Mutational analysis of a minibinder designed against a Planococcaceae nuclear transport factor 2 family protein

Target sequence: MKRVWWVFIVSLLVTGSAISTSKVSTSSNNEAETIIHQYINYITSKKWNEYVDLFHYDSEVHEDLLLYLNDQKNQFNREGIHGIQDMKLVSMEVTSDLEFSSKGDEVYDVLLDMKVHKPSEFYENGVSRHMFVFNRTSEGLQLETVYYKGVVQEN

Starting binder, 68 residues: SEERRRRLREEAKEVRIHLMRKFGINFDEIDEKTKQRFVKLIRAVSKVMFPPSDEETEEIVDLVLNLK

The site on this nuclear transport factor 2 family protein combined aromatic, aliphatic and charged surfaces. Binder helix 1 ran from target loop residues Glu121 and Phe122 to target helix residues Leu67 and Tyr68. Helix 2 set its Val48 against target Tyr51, Phe55, Leu65 and Leu69, and paired its Arg37 with target Glu60 and Asp64. The following loop and helix 3 reached the target strand bearing Tyr147 and Tyr148.

All structures were predicted, and all binding outcomes were computed from them rather than measured. Each variant of the binder was built on, and compared with, the best design so far, termed the incumbent.

1. Leu8Glu + Lys47Gln replaced a helix 1 leucine that rested on target Phe122 and a helix 2 lysine that grazed target Thr145 and Tyr147. Modeling suggested that the pair loosened binding, and the starting design was retained. The variant could not be placed reliably on the target. Exchanging a hydrophobic partner of the Phe122 ring for a carboxylate was a plausible cause, although neither mutation was tested alone.

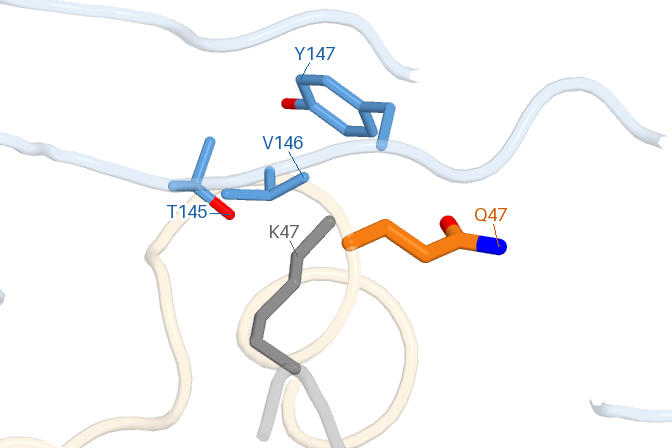
Lys47Gln near target Thr145, Val146 and Tyr147, with the variant overlaid on the earlier pose (old side chain gray, new side chain orange, target residues blue). In every panel, a dashed line is a polar contact in that particular model; the description keeps to bonds found in a majority of the models.

2. Arg7Ala shortened a helix 1 residue that formed a salt bridge with target Glu79 and leaned on target Phe122. Its introduction gave tighter predicted binding, and the variant became the incumbent. Ala7 sat against target Glu121 and Phe122, while binder Val48 gained a backbone hydrogen bond to target Tyr51 and binder Pro51 met target Val146. A methyl group probably let the helix settle against the loop, outweighing the lost ion pair.

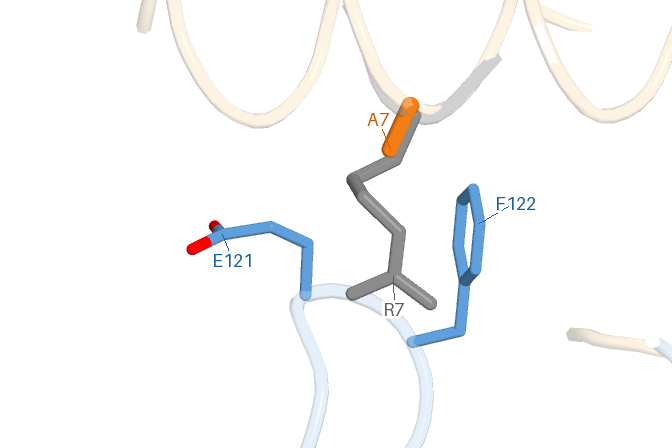
Arg7Ala beside target Glu121 and Phe122, with the old binder overlaid on the new pose.

3. Arg9Trp + Met49Tyr changed a helix 1 arginine with no consistent target contact and a helix 2 methionine that touched target Tyr68, Leu69, Asn77 and Ile81. This binder was predicted to roughly match the incumbent and was not adopted. Trp9 likewise found no stable partner. Tyr49 kept most of the packing and hydrogen-bonded to target His82, but helix 1 lost its contact with target Phe76 and a hydrogen bond to target Asp71. Gains and losses may have canceled.

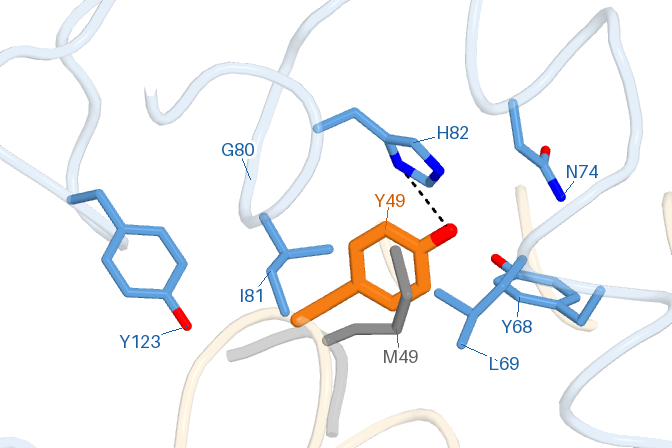
Met49Tyr among target Tyr68, Leu69, Ile81, His82 and Tyr123.

4. Ala44Gly removed a helix 2 methyl group that lay against target Tyr57. In the calculations it appeared to compromise binding, and it was discarded. No dependable bound arrangement emerged. Glycine offers no side chain for packing and favors helices less than alanine does, so either effect could have contributed.

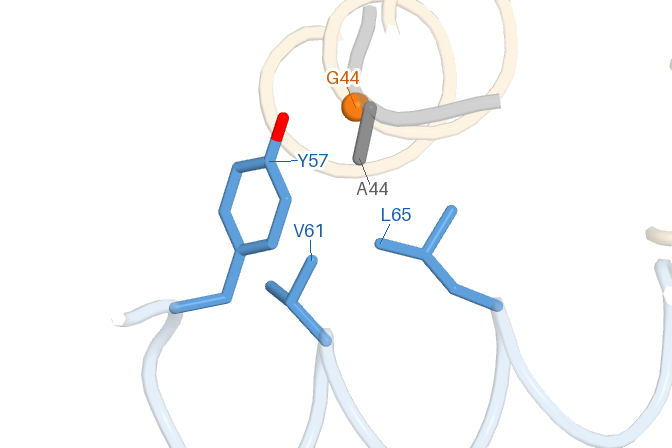
Ala44Gly facing target Tyr57, Val61 and Leu65.

5. Asp54Trp replaced a helix 3 aspartate that formed a salt bridge with target Lys103 and both packed against and hydrogen-bonded to target Tyr147. The modeled complex indicated looser binding, so Asp54 stayed. Trp54 only brushed Tyr147, and binder Val15 lost contact with target Tyr68. The indole apparently gave up both polar interactions without supplying useful packing.

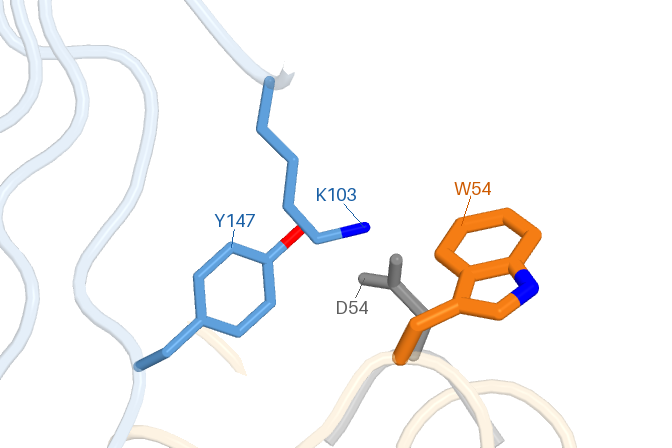
Asp54Trp beside target Lys103 and Tyr147.

6. Val15Ile + His18Phe altered two helix 1 residues that touched target Tyr68; the histidine also contacted and hydrogen-bonded to target Asp71. Introducing them produced much tighter predicted binding, and both were carried forward. Ile15 remained on Tyr68, and Phe18 spread across target Leu67, Tyr68 and Asp71. Fuller hydrophobic coverage of this helix likely outweighed the loss of the hydrogen bond and of contacts with target Phe76 and Asn77. The two contributions could not be separated.

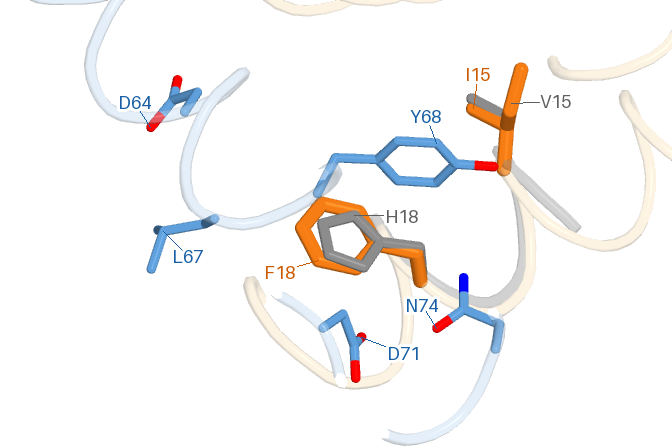
Val15Ile + His18Phe around target Leu67, Tyr68 and Asp71.

7. Val45Phe + Lys47Ser changed two helix 2 residues, the valine contacting target Leu65 and Tyr68 and the lysine contacting target Thr145. The resulting binder underperformed the incumbent in the prediction and was dropped. Phe45 additionally reached target Asp64, Ser47 hydrogen-bonded to target Tyr57, and binder Lys22 gained a salt bridge with Asp64. These added contacts did not explain the decline.

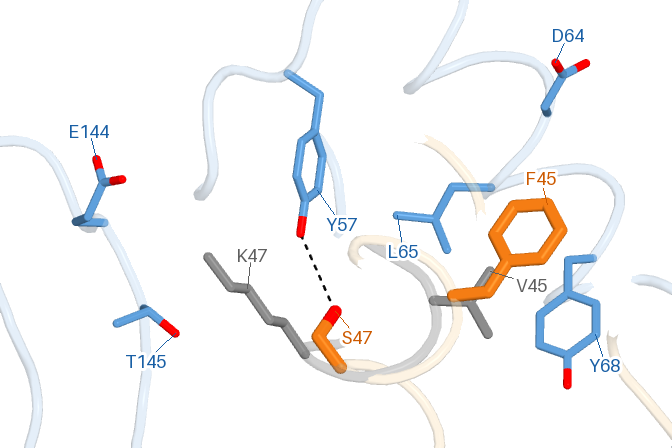
Val45Phe + Lys47Ser near target Tyr57, Asp64, Leu65, Tyr68 and Thr145.

8. Met49Gln put an amide in place of a side chain that lay against target Tyr68, Leu69 and Ile81. Computationally it appeared neutral, and the incumbent was unchanged. Gln49 retained packing only with Tyr68, and its backbone hydrogen-bonded to that of target Ile81 instead of to target Tyr123. The position seemed to tolerate a polar side chain, perhaps because its backbone provided part of the attachment.

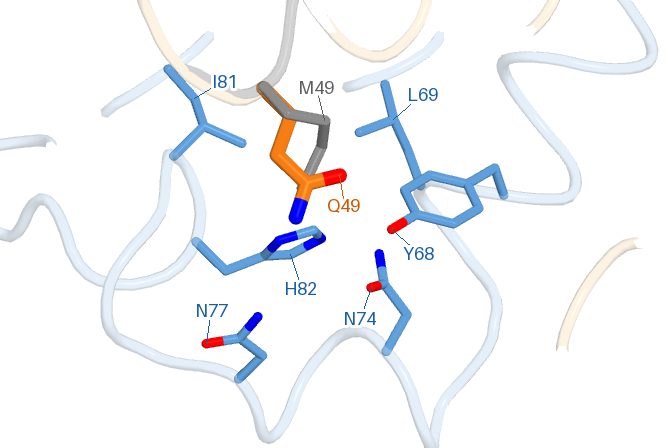
Met49Gln among target Tyr68, Leu69, Asn77 and Ile81.

9. Phe50Tyr + Asp54Leu modified the helix 2 ring that met target Phe122 and Tyr123, along with the aspartate that engaged target Lys103 and Tyr147. Modeling pointed to greatly loosened binding, and neither mutation was kept. The variant's position on the target was too uncertain to assign contacts. An added hydroxyl may have been poorly accommodated among the aromatic rings, but the leucine could also have been responsible.

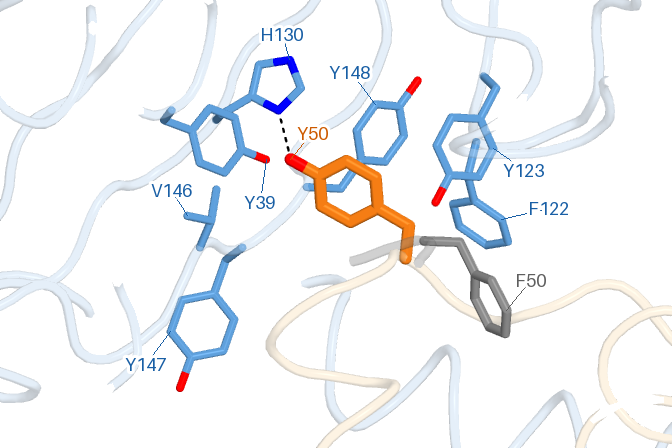
Phe50Tyr near target Phe122, Tyr123, Val146 and Tyr148.

10. Ala7Asn + Phe18Leu replaced the alanine against target Glu121 and Phe122 and the ring spanning target Leu67, Tyr68 and Asp71. With both introduced, predicted binding was far looser, and the incumbent stood. Asn7 hydrogen-bonded to Glu121 and still touched Phe122, but binder Glu3, Arg4 and Leu8 lost their packing on that loop. Leu18 reached only Tyr68. Poorer seating at both ends of helix 1 was the likely cause, with each mutation's share unresolved.

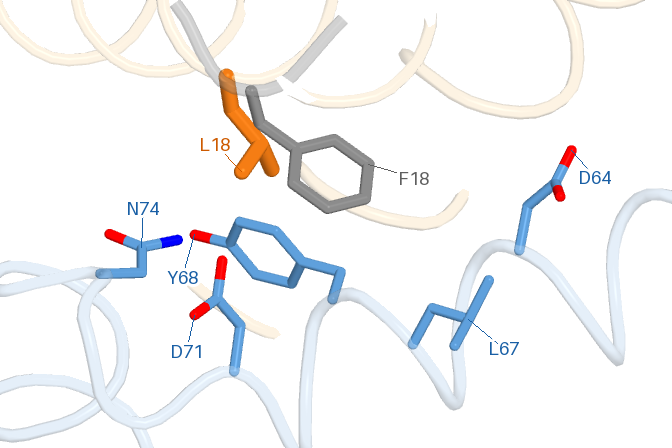
Phe18Leu facing target Leu67, Tyr68 and Asp71.

11. Ser1Tyr + Leu8Asn changed the N-terminal serine, which scarcely reached target Glu121, and the leucine on target Phe122. This binder was predicted to fall short of the incumbent and was set aside. Tyr1 had no persistent partner, and Asn8 made only marginal contact with Phe122. Together with variant 1, this suggested a need for a hydrophobic residue at position 8, although both tests included a second mutation.

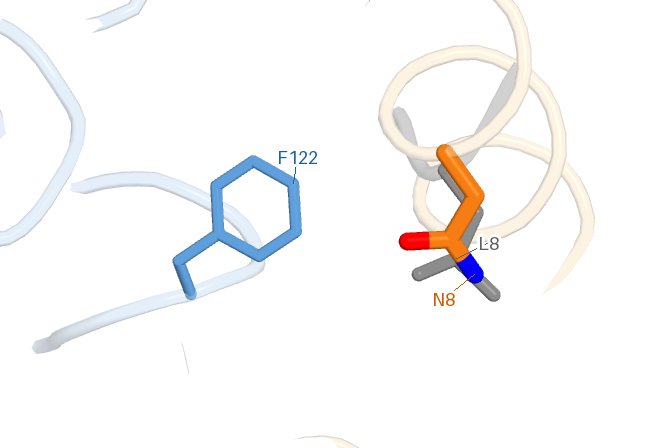
Leu8Asn beside target Phe122.

12. Glu14Asp shortened a helix 1 acid that skimmed target Tyr68. It appeared to have little effect on computed binding and was not retained. Asp14 touched and hydrogen-bonded to target Asn77. Such a peripheral bond probably offered little advantage over hydrogen bonding to water.

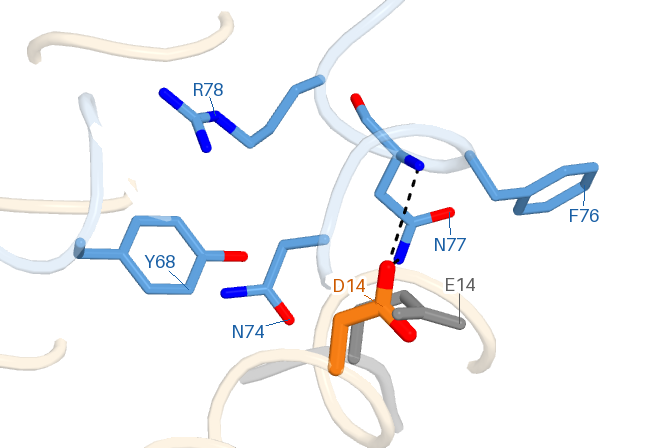
Glu14Asp near target Tyr68, Asn74, Phe76 and Asn77.

13. Asp54Ile removed the carboxylate that engaged target Lys103 and Tyr147. The modeled complex suggested essentially unchanged binding, and Asp54 was kept. Ile54 nestled against target Glu99, Phe100, Lys103 and Tyr147, and binder Pro52 gained a backbone hydrogen bond with target Tyr148, although binder Glu55 approached the like-charged Glu99. Unlike tryptophan, isoleucine seemed to recover enough contact to offset the lost polar interactions.

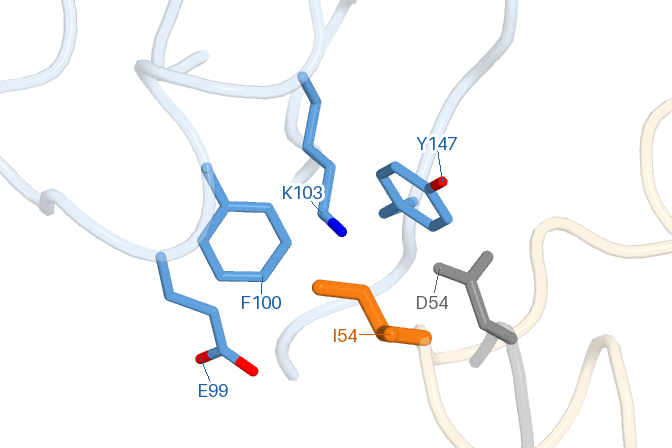
Asp54Ile among target Glu99, Phe100, Lys103 and Tyr147.

14. Phe18Tyr added a hydroxyl to the ring lying over target Leu67, Tyr68 and Asp71. When it was introduced, predicted binding held steady, and Phe18 remained. Tyr18 lost the Leu67 contact, kept the others and hydrogen-bonded to the Tyr68 backbone, plausibly an even exchange.

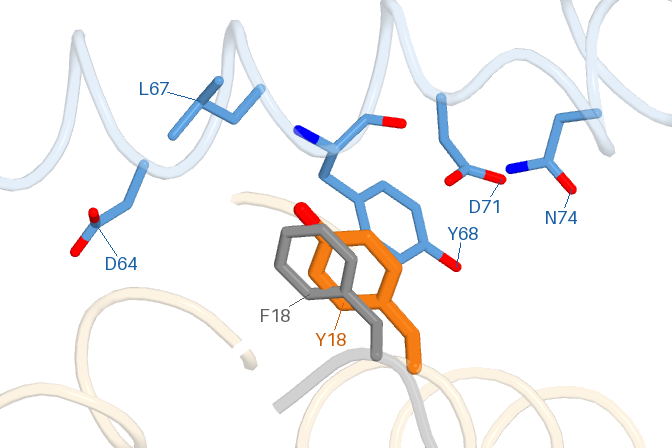
Phe18Tyr beside target Leu67, Tyr68 and Asp71.

15. Met49Gln + Pro51Gly replaced the methionine on target Tyr68, Leu69 and Ile81 and a loop proline that touched target Tyr123 and Val146. This binder was predicted to outbind the incumbent and succeeded it. Gln49 kept the Tyr68 contact and the backbone hydrogen bond to Tyr123, while Gly51 formed a backbone-to-backbone hydrogen bond with target Tyr148. Because Met49Gln alone had been neutral, the gain likely came from Pro51Gly, possibly in concert with it. Glycine's flexibility and backbone NH, which proline lacks, may have allowed pairing with the strand.

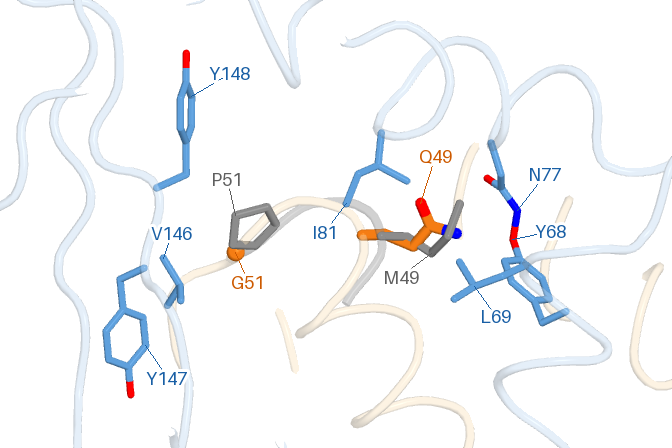
Met49Gln + Pro51Gly near target Tyr68, Ile81, Val146 and Tyr148.

16. Pro52Leu changed the adjacent loop proline, which made only glancing contact with target Tyr147. It appeared to boost computed binding, and the variant became the incumbent. Leu52 and binder Glu11 now both lay against target Phe122, and binder Phe23 met target Leu67. Better burial of Phe122 probably outweighed the costs, which included lost packing on target Leu65 and Tyr123 by binder Val45 and Phe50, and the approach of Glu11 to the like-charged target Glu79.

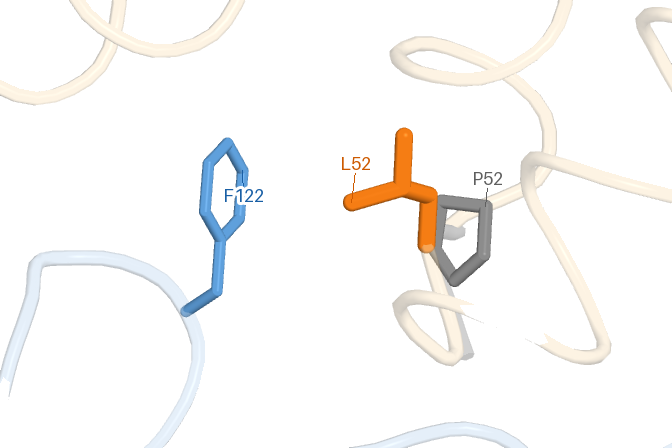
Pro52Leu beside target Phe122.

17. Glu3His + Phe18Lys altered a helix 1 glutamate touching target Glu121 and the ring covering target Leu67, Tyr68 and Asp71. In the prediction this binder about equaled the incumbent, which was retained. His3 kept the Glu121 contact. Lys18 lay along Tyr68, hydrogen-bonded to target Asn74 and formed a salt bridge with target Glu79. These polar interactions may have compensated for reduced packing, including that of binder Ile15 on Tyr68.

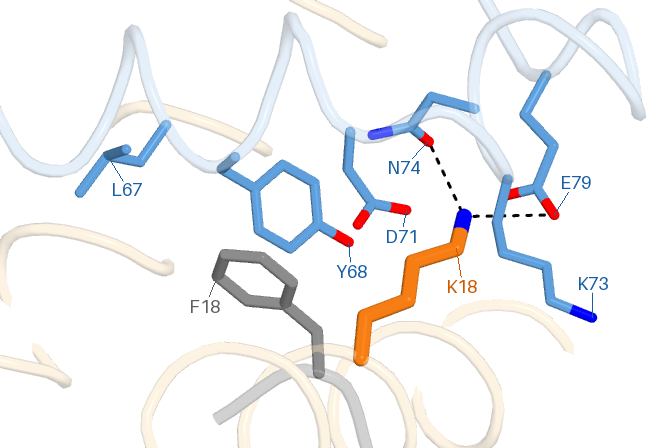
Phe18Lys near target Tyr68, Asp71, Asn74 and Glu79.

The best design overall was variant 16, carrying Arg7Ala + Val15Ile + His18Phe + Met49Gln + Pro51Gly + Pro52Leu. Its interface was modeled with confidence, and its predicted binding was far stronger than that of the starting design.

Final binder: SEERRRALREEAKEIRIFLMRKFGINFDEIDEKTKQRFVKLIRAVSKVQFGLSDEETEEIVDLVLNLK

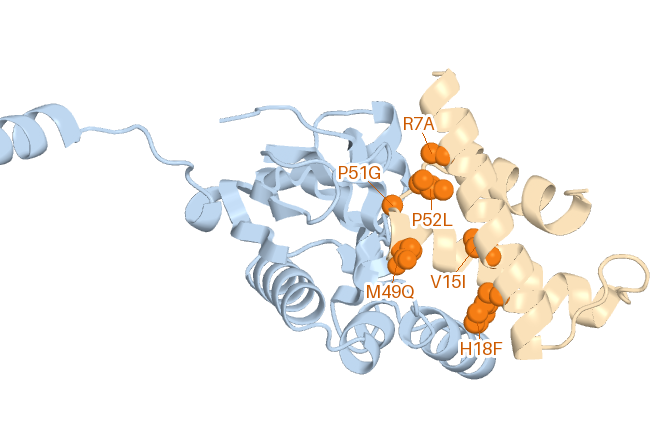
The final complex, with the target pale blue, the binder pale orange and side chains differing from the start shown as orange spheres.

Taken together, the predictions favored hydrophobic coverage of two target aromatics, Phe122 and Tyr68. Around Phe122, the preferred binder residues were a small alanine at position 7, leucines at 8 and 52, and phenylalanine at 50. Over Tyr68, isoleucine at 15 with phenylalanine at 18 served well, although variants with tyrosine or lysine at 18, which found polar partners, did comparably. Along helix 2, compact binder Ala44, Val45 and Val48 covered the patch including target Tyr57, Leu65 and Tyr68, while binder Arg37 complemented target Glu60 and Asp64. At the target strand, the models favored glycine at binder position 51 for backbone pairing and accepted aspartate or isoleucine at 54. Position 49 was permissive.

The predictions disfavored glycine at 44 and tryptophan at 54. On the less specific evidence of paired mutations, they also argued against polar residues at 8 and against Val45Phe + Lys47Ser, and most strongly against Phe50Tyr + Asp54Leu and Ala7Asn + Phe18Leu.